The site on adenosine deaminase from Carnobacterium posed a problem of mixed chemistry. Exposed hydrophobic side chains lay among acidic ones, beside a histidine-rich pocket, so a binder had to cover nonpolar surface while accommodating charged and polar groups. The starting design was a 93-residue minibinder that approached the site mainly through its first and third helices. All structures and binding effects described here were computed by a model, and none was measured at the bench.

Target sequence: MLEQKVVEKLPKVELHCHLDGSVSRKTIRKIAEAQDYSLPESEAELRKLVQAGDECQSLLEYIGKFDTVLDCLQVEEAITEAAYDLIGDVKKENVTYIEVRFAPMLSTHKGLSADQVVQATLNGLKKGEADFGVTSRAILCMMRHHDNQKNHEIIELTKEYLGQGVVGIDLAGDEAKYPAGDYKSLLKVALEYNLPITLHAGECGCAGNVRESIDMGATRIGHGIALKDDPEILAYCIENGITVEMCPNSNLQTKTVTEWSDYPYLKFKDAGLKISLNTDNRTITDTNLTKEFMTLDNLYQIGYAGMQELTENGIKASFVDEQTKKALLQTVKTAYQEVR

Starting binder: RRRRRRRRERRRQLRFYLREFLQELEENGEDDDLSPEELFEMFKEYLKSKGFDVSGVSDDDGDDGDDDDFVFTIDDFKEMMDFVEFSSYFLFL

The two are predicted to dock like this:
């Protein structure tokens, strides 16, 4: 098993990281204080307010951990600082490329337009990239719900900002209540615009949503856990060259998988499915990519070879341009040659 | 300061109860074709059943600031519904 200090310094990439779930407690205090938003003085009480602990056993309690940060992410300066600080945080563990995803409509409650939210986020990512040397891109998330007009606006914003920091589009939310098929018309527009598509699917135990997501143009699938129970759809993913964005600690914490013995990493790897490794929500889950790599190494002894494979899979599946992919891959290959 | 902290705590409590209420409504199959006004009245009854009364404000009672003057209107409910439905169902499932 590799030591954490060694893993911390390996070059890493992340494709599935939600901005509003990944604002550090330090940053939450800064943006809250700037807005006169009252927080507990105690770090233990703040942690309880904004992070899920091992004691968090209900989805309602888990979702409530986002309330404070979402309340604070309703003004441009806070959004920009959150995005900027996230890039600084991921630099500390040698992340070299990150796709940060967010749902613009979650930050419009105090009058910001979705366009203003996107610009504020991109401003923070651009400044973070310049200051910390982490290549940083954005994915805009539609949300599963009844309002197609809001989701269509996200598609239009993704097209508008493609090549300006935005690299793709996602659909998040309750896939059991709002299955992928309800969004065929919206995703047809995204395909006509040639938007790169990643979709949350197979998180709530429905492999059919994974298949439908692929048929609607997704090249990446967020989570994909339900594939463990559906060998035909798993084979379909492999045939179509799909990469899954696995988030191990998040899936255990939300009870998507109840025990590590049921976690499907080896099943997917041995079948030939392409896997990338991700945190989902760094603050809420209290994790980072180093911890995610250590989790897999502890469970499966993946070693340098496994860590390099996950990282290269992430780069190859990324929505960044080919020239940037080549540079990222060379950095990874060089770093692993020096330690292997 | 303290008054703002108590208002934020009450708001978080209302969001929790609203999420709980909506989950129970869905589980009972009662969530179809309800107007915002109908949902609001049902939610107020739900809050009463939990010992939480938001039906009025009393400036006479709360002028000292010990209990927050809280009026929960239909516009407050609609705003909270937008926040809760989007964040509670969709962010991370």
């Amino acid at each position: 098993m590799l030591e954490q200090k060694v893993v911390e310094k390996l070059p890493k990439v992340e494709l599935h990281c939600h901005l509003d779930g990944s604002v550090s407690r330090k940053t939450i205090r800064k943006i809250a204080e700037a807005q006169d938003y009252s927080l507990p003085e105690s770090e233990a009480e703040l942690r309880k307010l904004v992070q899920a602990g091992d004691e968090c056993q209900s989805l309602l309690e888990y979702i409530g951990k986002f309330d404070t940060v979402l309340d604070c992410l309703q003004v441009e300066e806070a959004i920009t600082e959150a995005a900027y600080d996230l890039i600084g945080d991921v630099k500390k563990e040698n992340v070299t490329y990150i796709e940060v995803r967010f749902a613009p409509m979650l930050s419009t409650h105090k009058g910001l337009s979705a366009d203003q939210v996107v610009q504020a986020t991109l401003n923070g990512l651009k400044k973070g990239e310049a200051d910390f040397g982490v290549t940083s891109r954005a994915i805009l998330c539609m949300m599963r719900h009844h309002d197609n007009q809001k989701n269509h606006e996200i598609i239009e914003l993704t097209k508008e900002y493609l090549g300006q920091g935005v690299v793709g589009i996602d659909l998040a939310g309750d896939e059991a209540k709002y299955p992928a098929g309800d969004y065929k018309s919206l995703l047809k527009v995204a395909l006509e615009y040639n938007l790169p598509i990643t979709l949350h699917a197979g998180e709530c135990g429905c492999a059919g949503n994974v298949r439908e997501s692929i048929d609607m143009g997704a090249t990446r699938i967020g989570h994909g856990i339900a594939l463990k129970d559906d060998p035909e759809i798993l084979a379909y993913c492999i045939e179509n060259g799909i990469t899954v964005e696995m988030c191990p600690n998040s899936n255990l914490q939300t009870k998507t998988v109840t025990e590590w013995s049921d976690y499907p990493y080896l099943k997917f790897k041995d079948a030939g499915l392409k896997i990338s490794l991700n945190t989902d929500n760094r603050t809420i889950t209290d994790t980072n990519l180093t911890k995610e790599f250590m989790t897999l190494d502890n469970l499966y002894q993946i070693g340098y070879a496994g860590m390099q494979e996950l990282t290269e899979n992430g780069i190859k599946a990324s929505f960044v341009d080919e020239q940037t992919k080549k540079a990222l891959l060379q950095t990874v290959k060089t770093a692993y040659q020096e330690v292997r | 300061r303290r008054r703002r902290r108590r208002r934020r705590e009450r708001r978080r409590q209302l969001r929790f109860y609203l999420r709980e209420f909506l989950q129970e409504l869905e589980e009972n199959g009662e969530d179809d074709d309800l107007s915002p006004e109908e949902l609001f009245e049902m939610f107020k009854e739900y809050l009463k059943s939990k010992g939480f009364d938001v039906s009025g404000v009393s400036d006479d009672d709360g002028d000292d600031g010990d209990d927050d003057d809280f009026v929960f209107t239909i516009d407050d409910f609609k705003e909270m519904m937008d926040f809760v439905e989007f964040s509670s169902y969709f962010l991370f499932l």

Each variant carried one edit to the binder and was compared with the incumbent, the best design up to that point.

## Variant 1: position 16

Changing Phe16 to Val was predicted to be deleterious. In helix 1, the phenylalanine had rested against the target's Leu60, whereas the valine variant could not be docked with confidence. The shorter, branched side chain probably could not cover that leucine. The starting design remained the incumbent.

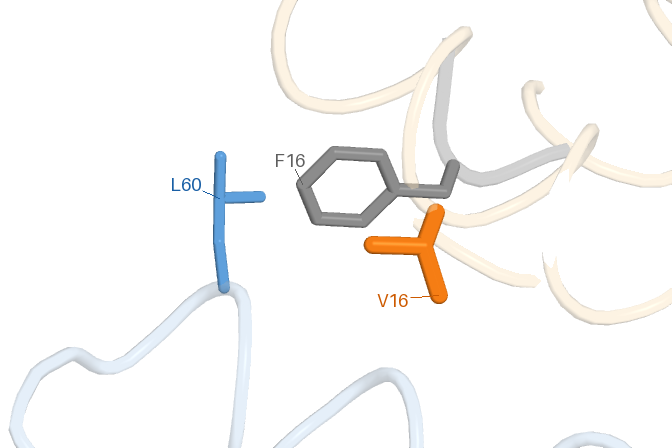
Phe16 to Val near Leu60, with the old side chain in gray, the new one in orange and target residues in blue. In every panel, a dashed line is a polar contact in that particular model; the text goes by what most predictions agree on, which may be fewer bonds.

## Variant 2: position 4

Arg4 to Gln was predicted to be neutral and was not kept. This helix 1 arginine only grazed the target's Asp36, and glutamine grazed Asp36 and Ser38. So peripheral a charge apparently contributed little.

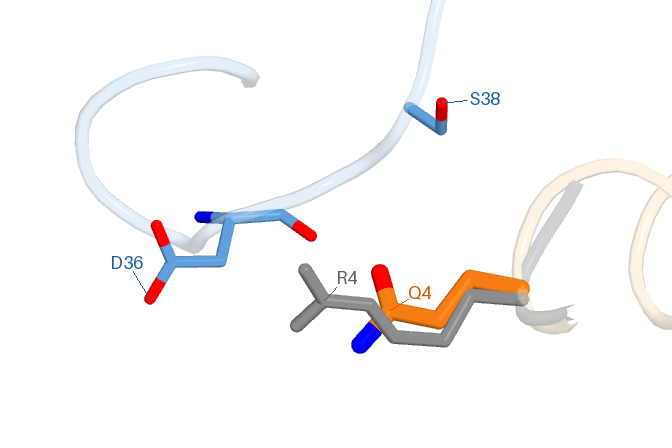
Arg4 to Gln beside the target's Asp36 and Ser38.

## Variant 3: position 86

With Phe86 to Gly, computed binding went up, and this variant became the incumbent. The helix 3 phenylalanine had packed against the target's Leu106; glycine only brushed Leu106, Met143 and His145. Meanwhile, binder Asp82 gained a hydrogen bond to the target's His109. The ring may have been a poor fit for this partly polar spot, its removal letting the helix settle.

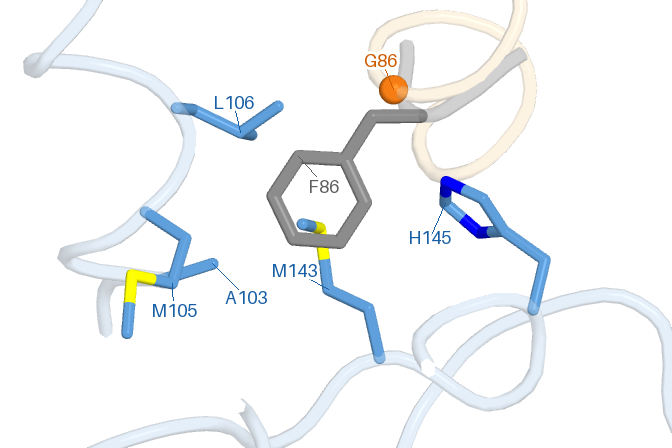
Phe86 to Gly among the target's Ala103, Met105, Leu106, Met143 and His145.

## Variant 4: position 93

Leu93 to His left computed binding about the same and was set aside. The terminal leucine packed against the target's His18 and Phe66, with backbone hydrogen bonds to His16 and His223. Histidine lost Phe66 but added hydrogen bonds to the target's Asp280 and Asn281, and backbone bonds to His200 and Glu203. Binder Tyr89 also reached the target's His18. The new bonds may merely have offset the lost packing and the cost of shedding water.

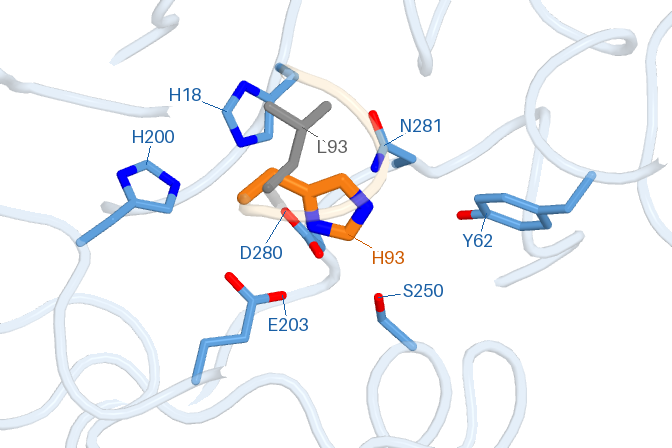
Leu93 to His among target residues including His18, His200, Glu203, Asp280 and Asn281.

## Variant 5: position 90

Phe90 to Asp was expected to reduce affinity and was dropped. From helix 3, the ring had contacted the target's Asp20, Phe66 and Leu106. Aspartate still touched Phe66 but lost Leu106 and put a negative charge near Asp20, so repulsion and poorer packing probably both mattered. Binder Tyr89 and Leu93 also lost packing, although Arg19 picked up the target's Leu60.

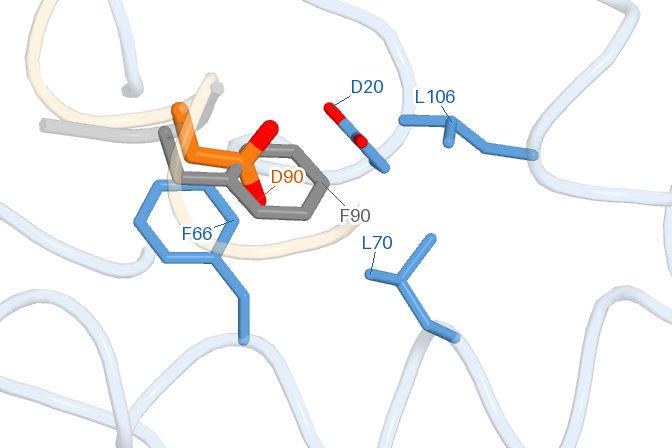
Phe90 to Asp near the target's Asp20, Phe66, Leu70 and Leu106.

## Variant 6: position 15

Arg15 to Lys brought a large predicted loss and was discarded. The helix 1 arginine had formed a salt bridge with the target's Asp71; with lysine, the model found no reliable placement for the binder. Since the charge was preserved, arginine's reach and its broad hydrogen-bonding guanidinium group were probably what counted.

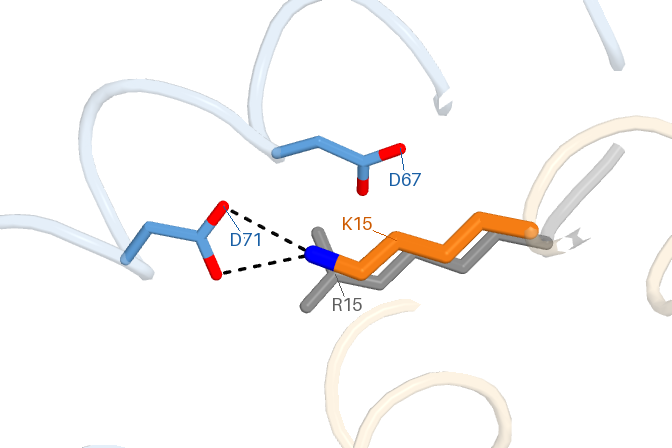
Arg15 to Lys opposite the target's Asp67 and Asp71.

## Variant 7: position 83

For Phe83 to Leu, computed binding went down sharply, and the incumbent stood. The helix 3 ring had lain against the target's Asp67 and Leu70, while the leucine variant yielded no dependable complex. Hydrophobicity alone seemed insufficient here, perhaps because leucine lacked the ring's broad, flat face.

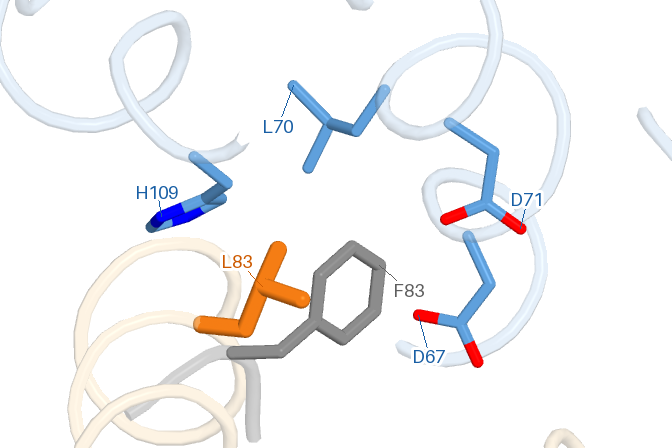
Phe83 to Leu near the target's Asp67, Leu70, Asp71 and His109.

## Variant 8: position 5

Arg5 to Leu was predicted to be beneficial and joined Gly86 in the new incumbent. Near the start of helix 1, arginine had hardly reached the target's Ser38, whereas leucine packed against Ser38 and Leu39. Elsewhere, binder Phe90 gained the target's Leu70, and binder Arg11 lost a salt bridge to the target's Asp71. A compact nonpolar side chain plausibly suited this uncharged stretch of loop better than a flexible cation.

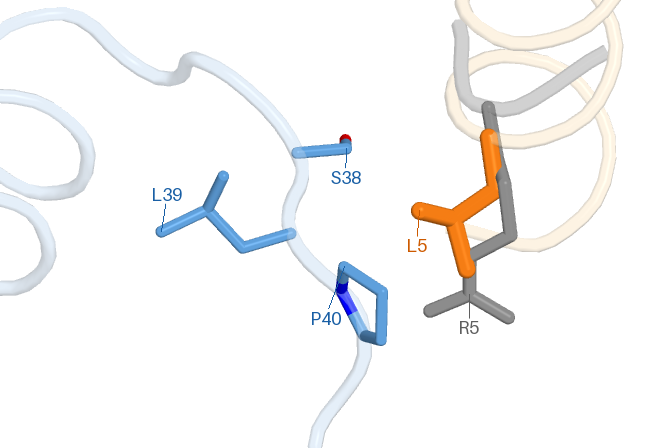
Arg5 to Leu beside the target's Ser38, Leu39 and Pro40.

## Variant 9: position 85

Glu85 to Asp made no appreciable difference to computed binding and was not adopted. Both residues hydrogen-bonded from the helix 3 backbone to the target's His145, and aspartate added another bond to that histidine. The shared backbone contact may have been the part that mattered.

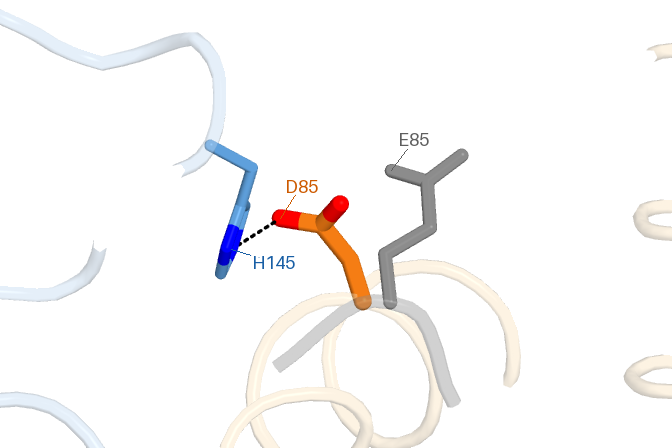
Glu85 to Asp next to the target's His145.

## Variant 10: position 86

Gly86 to Asp gave a predicted gain, making the design with Leu5 and Asp86 the incumbent. Where glycine had made only glancing contacts, aspartate packed against the target's Leu106, His109 and Met143 and hydrogen-bonded to His109, His145 and His146. This came despite binder Tyr89 losing the target's Cys141, and binder Leu93 losing backbone bonds to the target's His16 and His200. The three residues tried here suggested a tight, polar niche: phenylalanine was too bulky or nonpolar, glycine left it empty, and a short carboxylate satisfied its histidines.

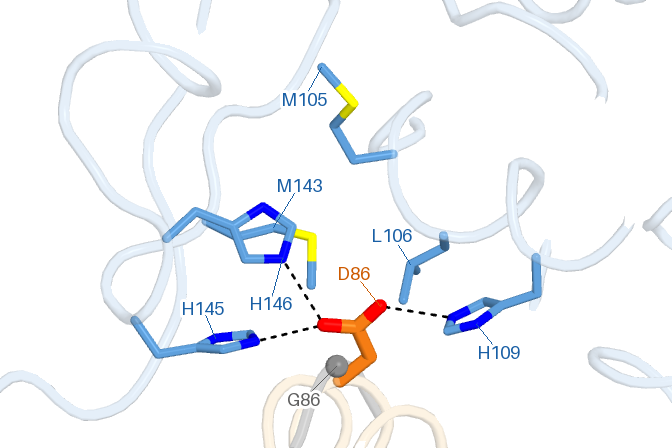
Gly86 to Asp among the target's Met105, Leu106, His109, Met143, His145 and His146.

## Variant 11: position 72

Phe72 to Ile was neutral in the prediction and was left behind. Neither side chain at this binder loop position made a persistent contact with the target, which probably explained the indifference.

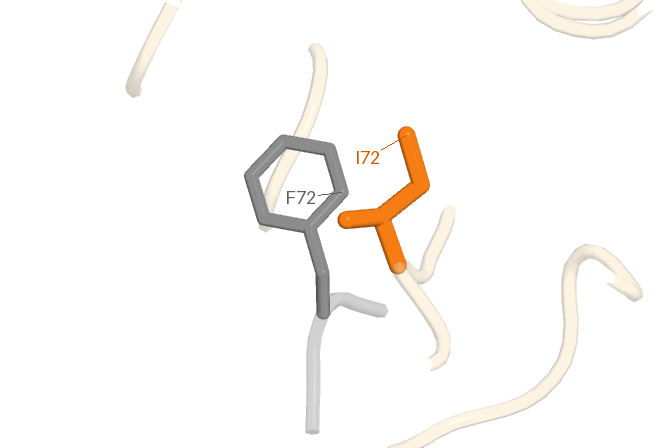
Phe72 to Ile, with no target residue close enough to be drawn.

## Variant 12: position 23

After Gln23 to Met, computed binding held steady, as did the incumbent. In helix 1, glutamine had skimmed the target's Leu60, and methionine packed against it. Binder Phe16 and Glu20 already contacted that leucine, so further cover may have been redundant.

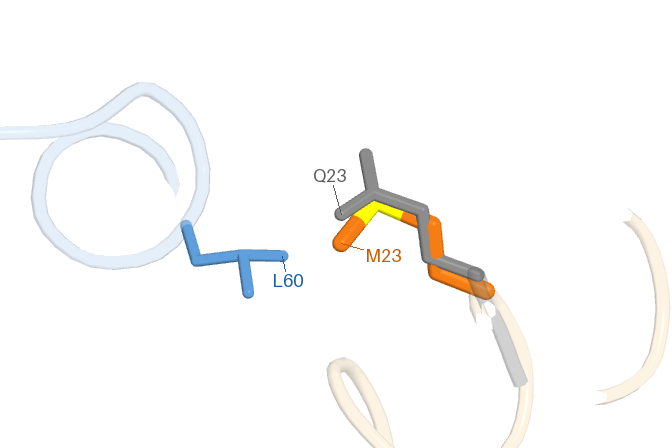
Gln23 to Met beside the target's Leu60.

## Variant 13: position 82

Asp82 to Glu was expected to leave affinity essentially unchanged and was not retained. In this incumbent, either acid in helix 3 made only marginal contact with the target's His109, so the extra methylene created no new interaction.

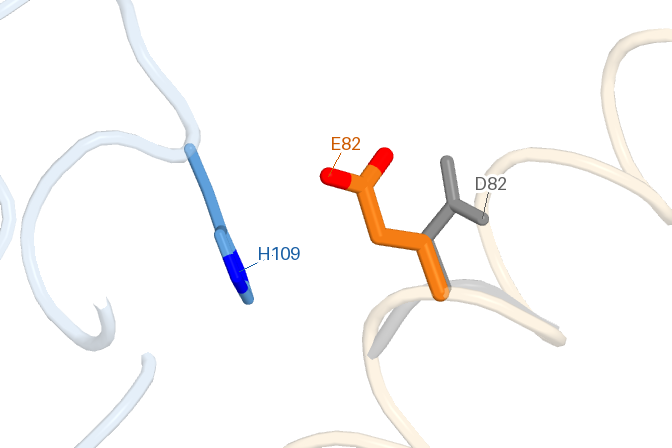
Asp82 to Glu near the target's His109.

## Variant 14: position 4

Arg4 to Asn produced neither a predicted gain nor a loss, so arginine stayed. Asparagine turned light contacts into hydrogen bonds with the target's Asp36 backbone and Ser38, and packed against the serine. As with glutamine, the position seemed tolerant, perhaps because bonds at the rim competed with water.

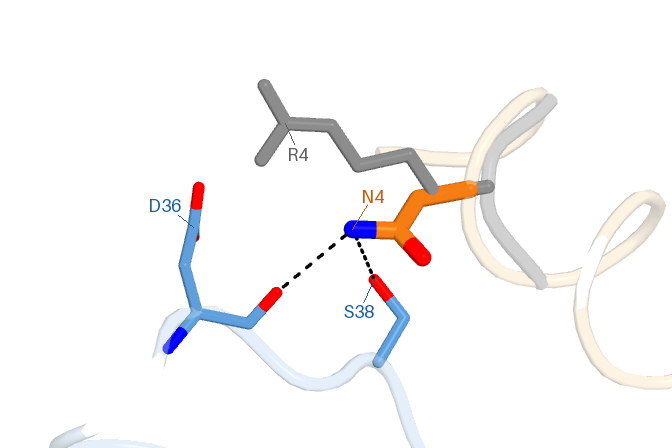
Arg4 to Asn beside the target's Asp36 and Ser38.

## Variant 15: position 89

Computed binding went down with Tyr89 to Lys, which was not carried forward. The helix 3 tyrosine had packed against the target's Ala103, Leu106, Met143 and Ala172. Lysine formed a salt bridge with the target's Asp20 but lost both alanines, and binder Leu5, Arg12 and Asp86 each lost a packing contact. The ion pair apparently could not replace a ring in this largely nonpolar recess.

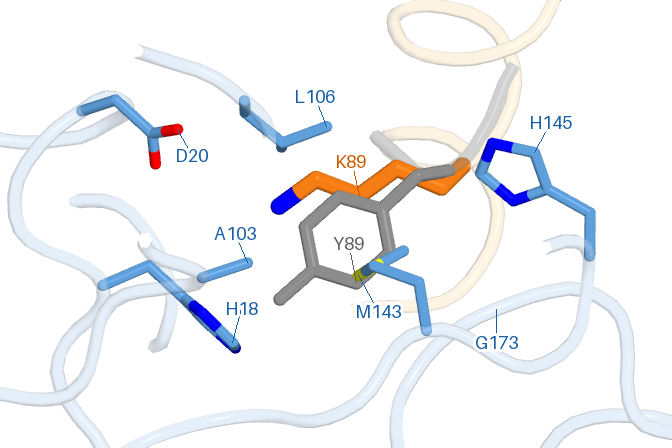
Tyr89 to Lys among target residues including Asp20, Ala103, Leu106 and Met143.

## What the target favored

The best design was variant 10, which differed from the start by Arg5 to Leu and Phe86 to Asp, the latter by way of glycine. Its predicted binding was far better than the starting design's, and its interface was modelled with confidence.

Final binder: RRRRLRRRERRRQLRFYLREFLQELEENGEDDDLSPEELFEMFKEYLKSKGFDVSGVSDDDGDDGDDDDFVFTIDDFKEMMDFVEDSSYFLFL

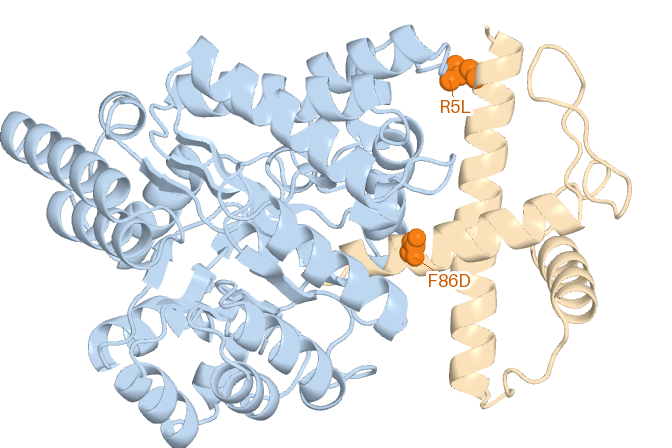
The final complex, with the target in pale blue, the binder in pale orange and side chains that differ from the start as orange spheres.

On helix 1, the predictions favored nonpolar Leu5 against the target's Ser38 to Pro40 loop, Arg15 bridging the target's Asp67 and Asp71, and Phe16 over its Leu60. On helix 3, they favored aromatic rings at binder positions 83, 89 and 90, covering the target's Leu70, Met143, Leu106 and Phe66, and a short acid at position 86 facing its His109, His145 and His146. The binder's tail reached the histidine-rich pocket, where position 93 accepted leucine or histidine.

The predictions argued against shrinking Phe16 or Phe83, exchanging Arg15 for lysine, placing a bulky ring at 86, or replacing the rings at 89 and 90 with charges, even one that formed a salt bridge. Binder positions 4, 23, 72, 82 and 85 tolerated the substitutions tried, and added contacts at 4, 23 and 85 brought no predicted benefit.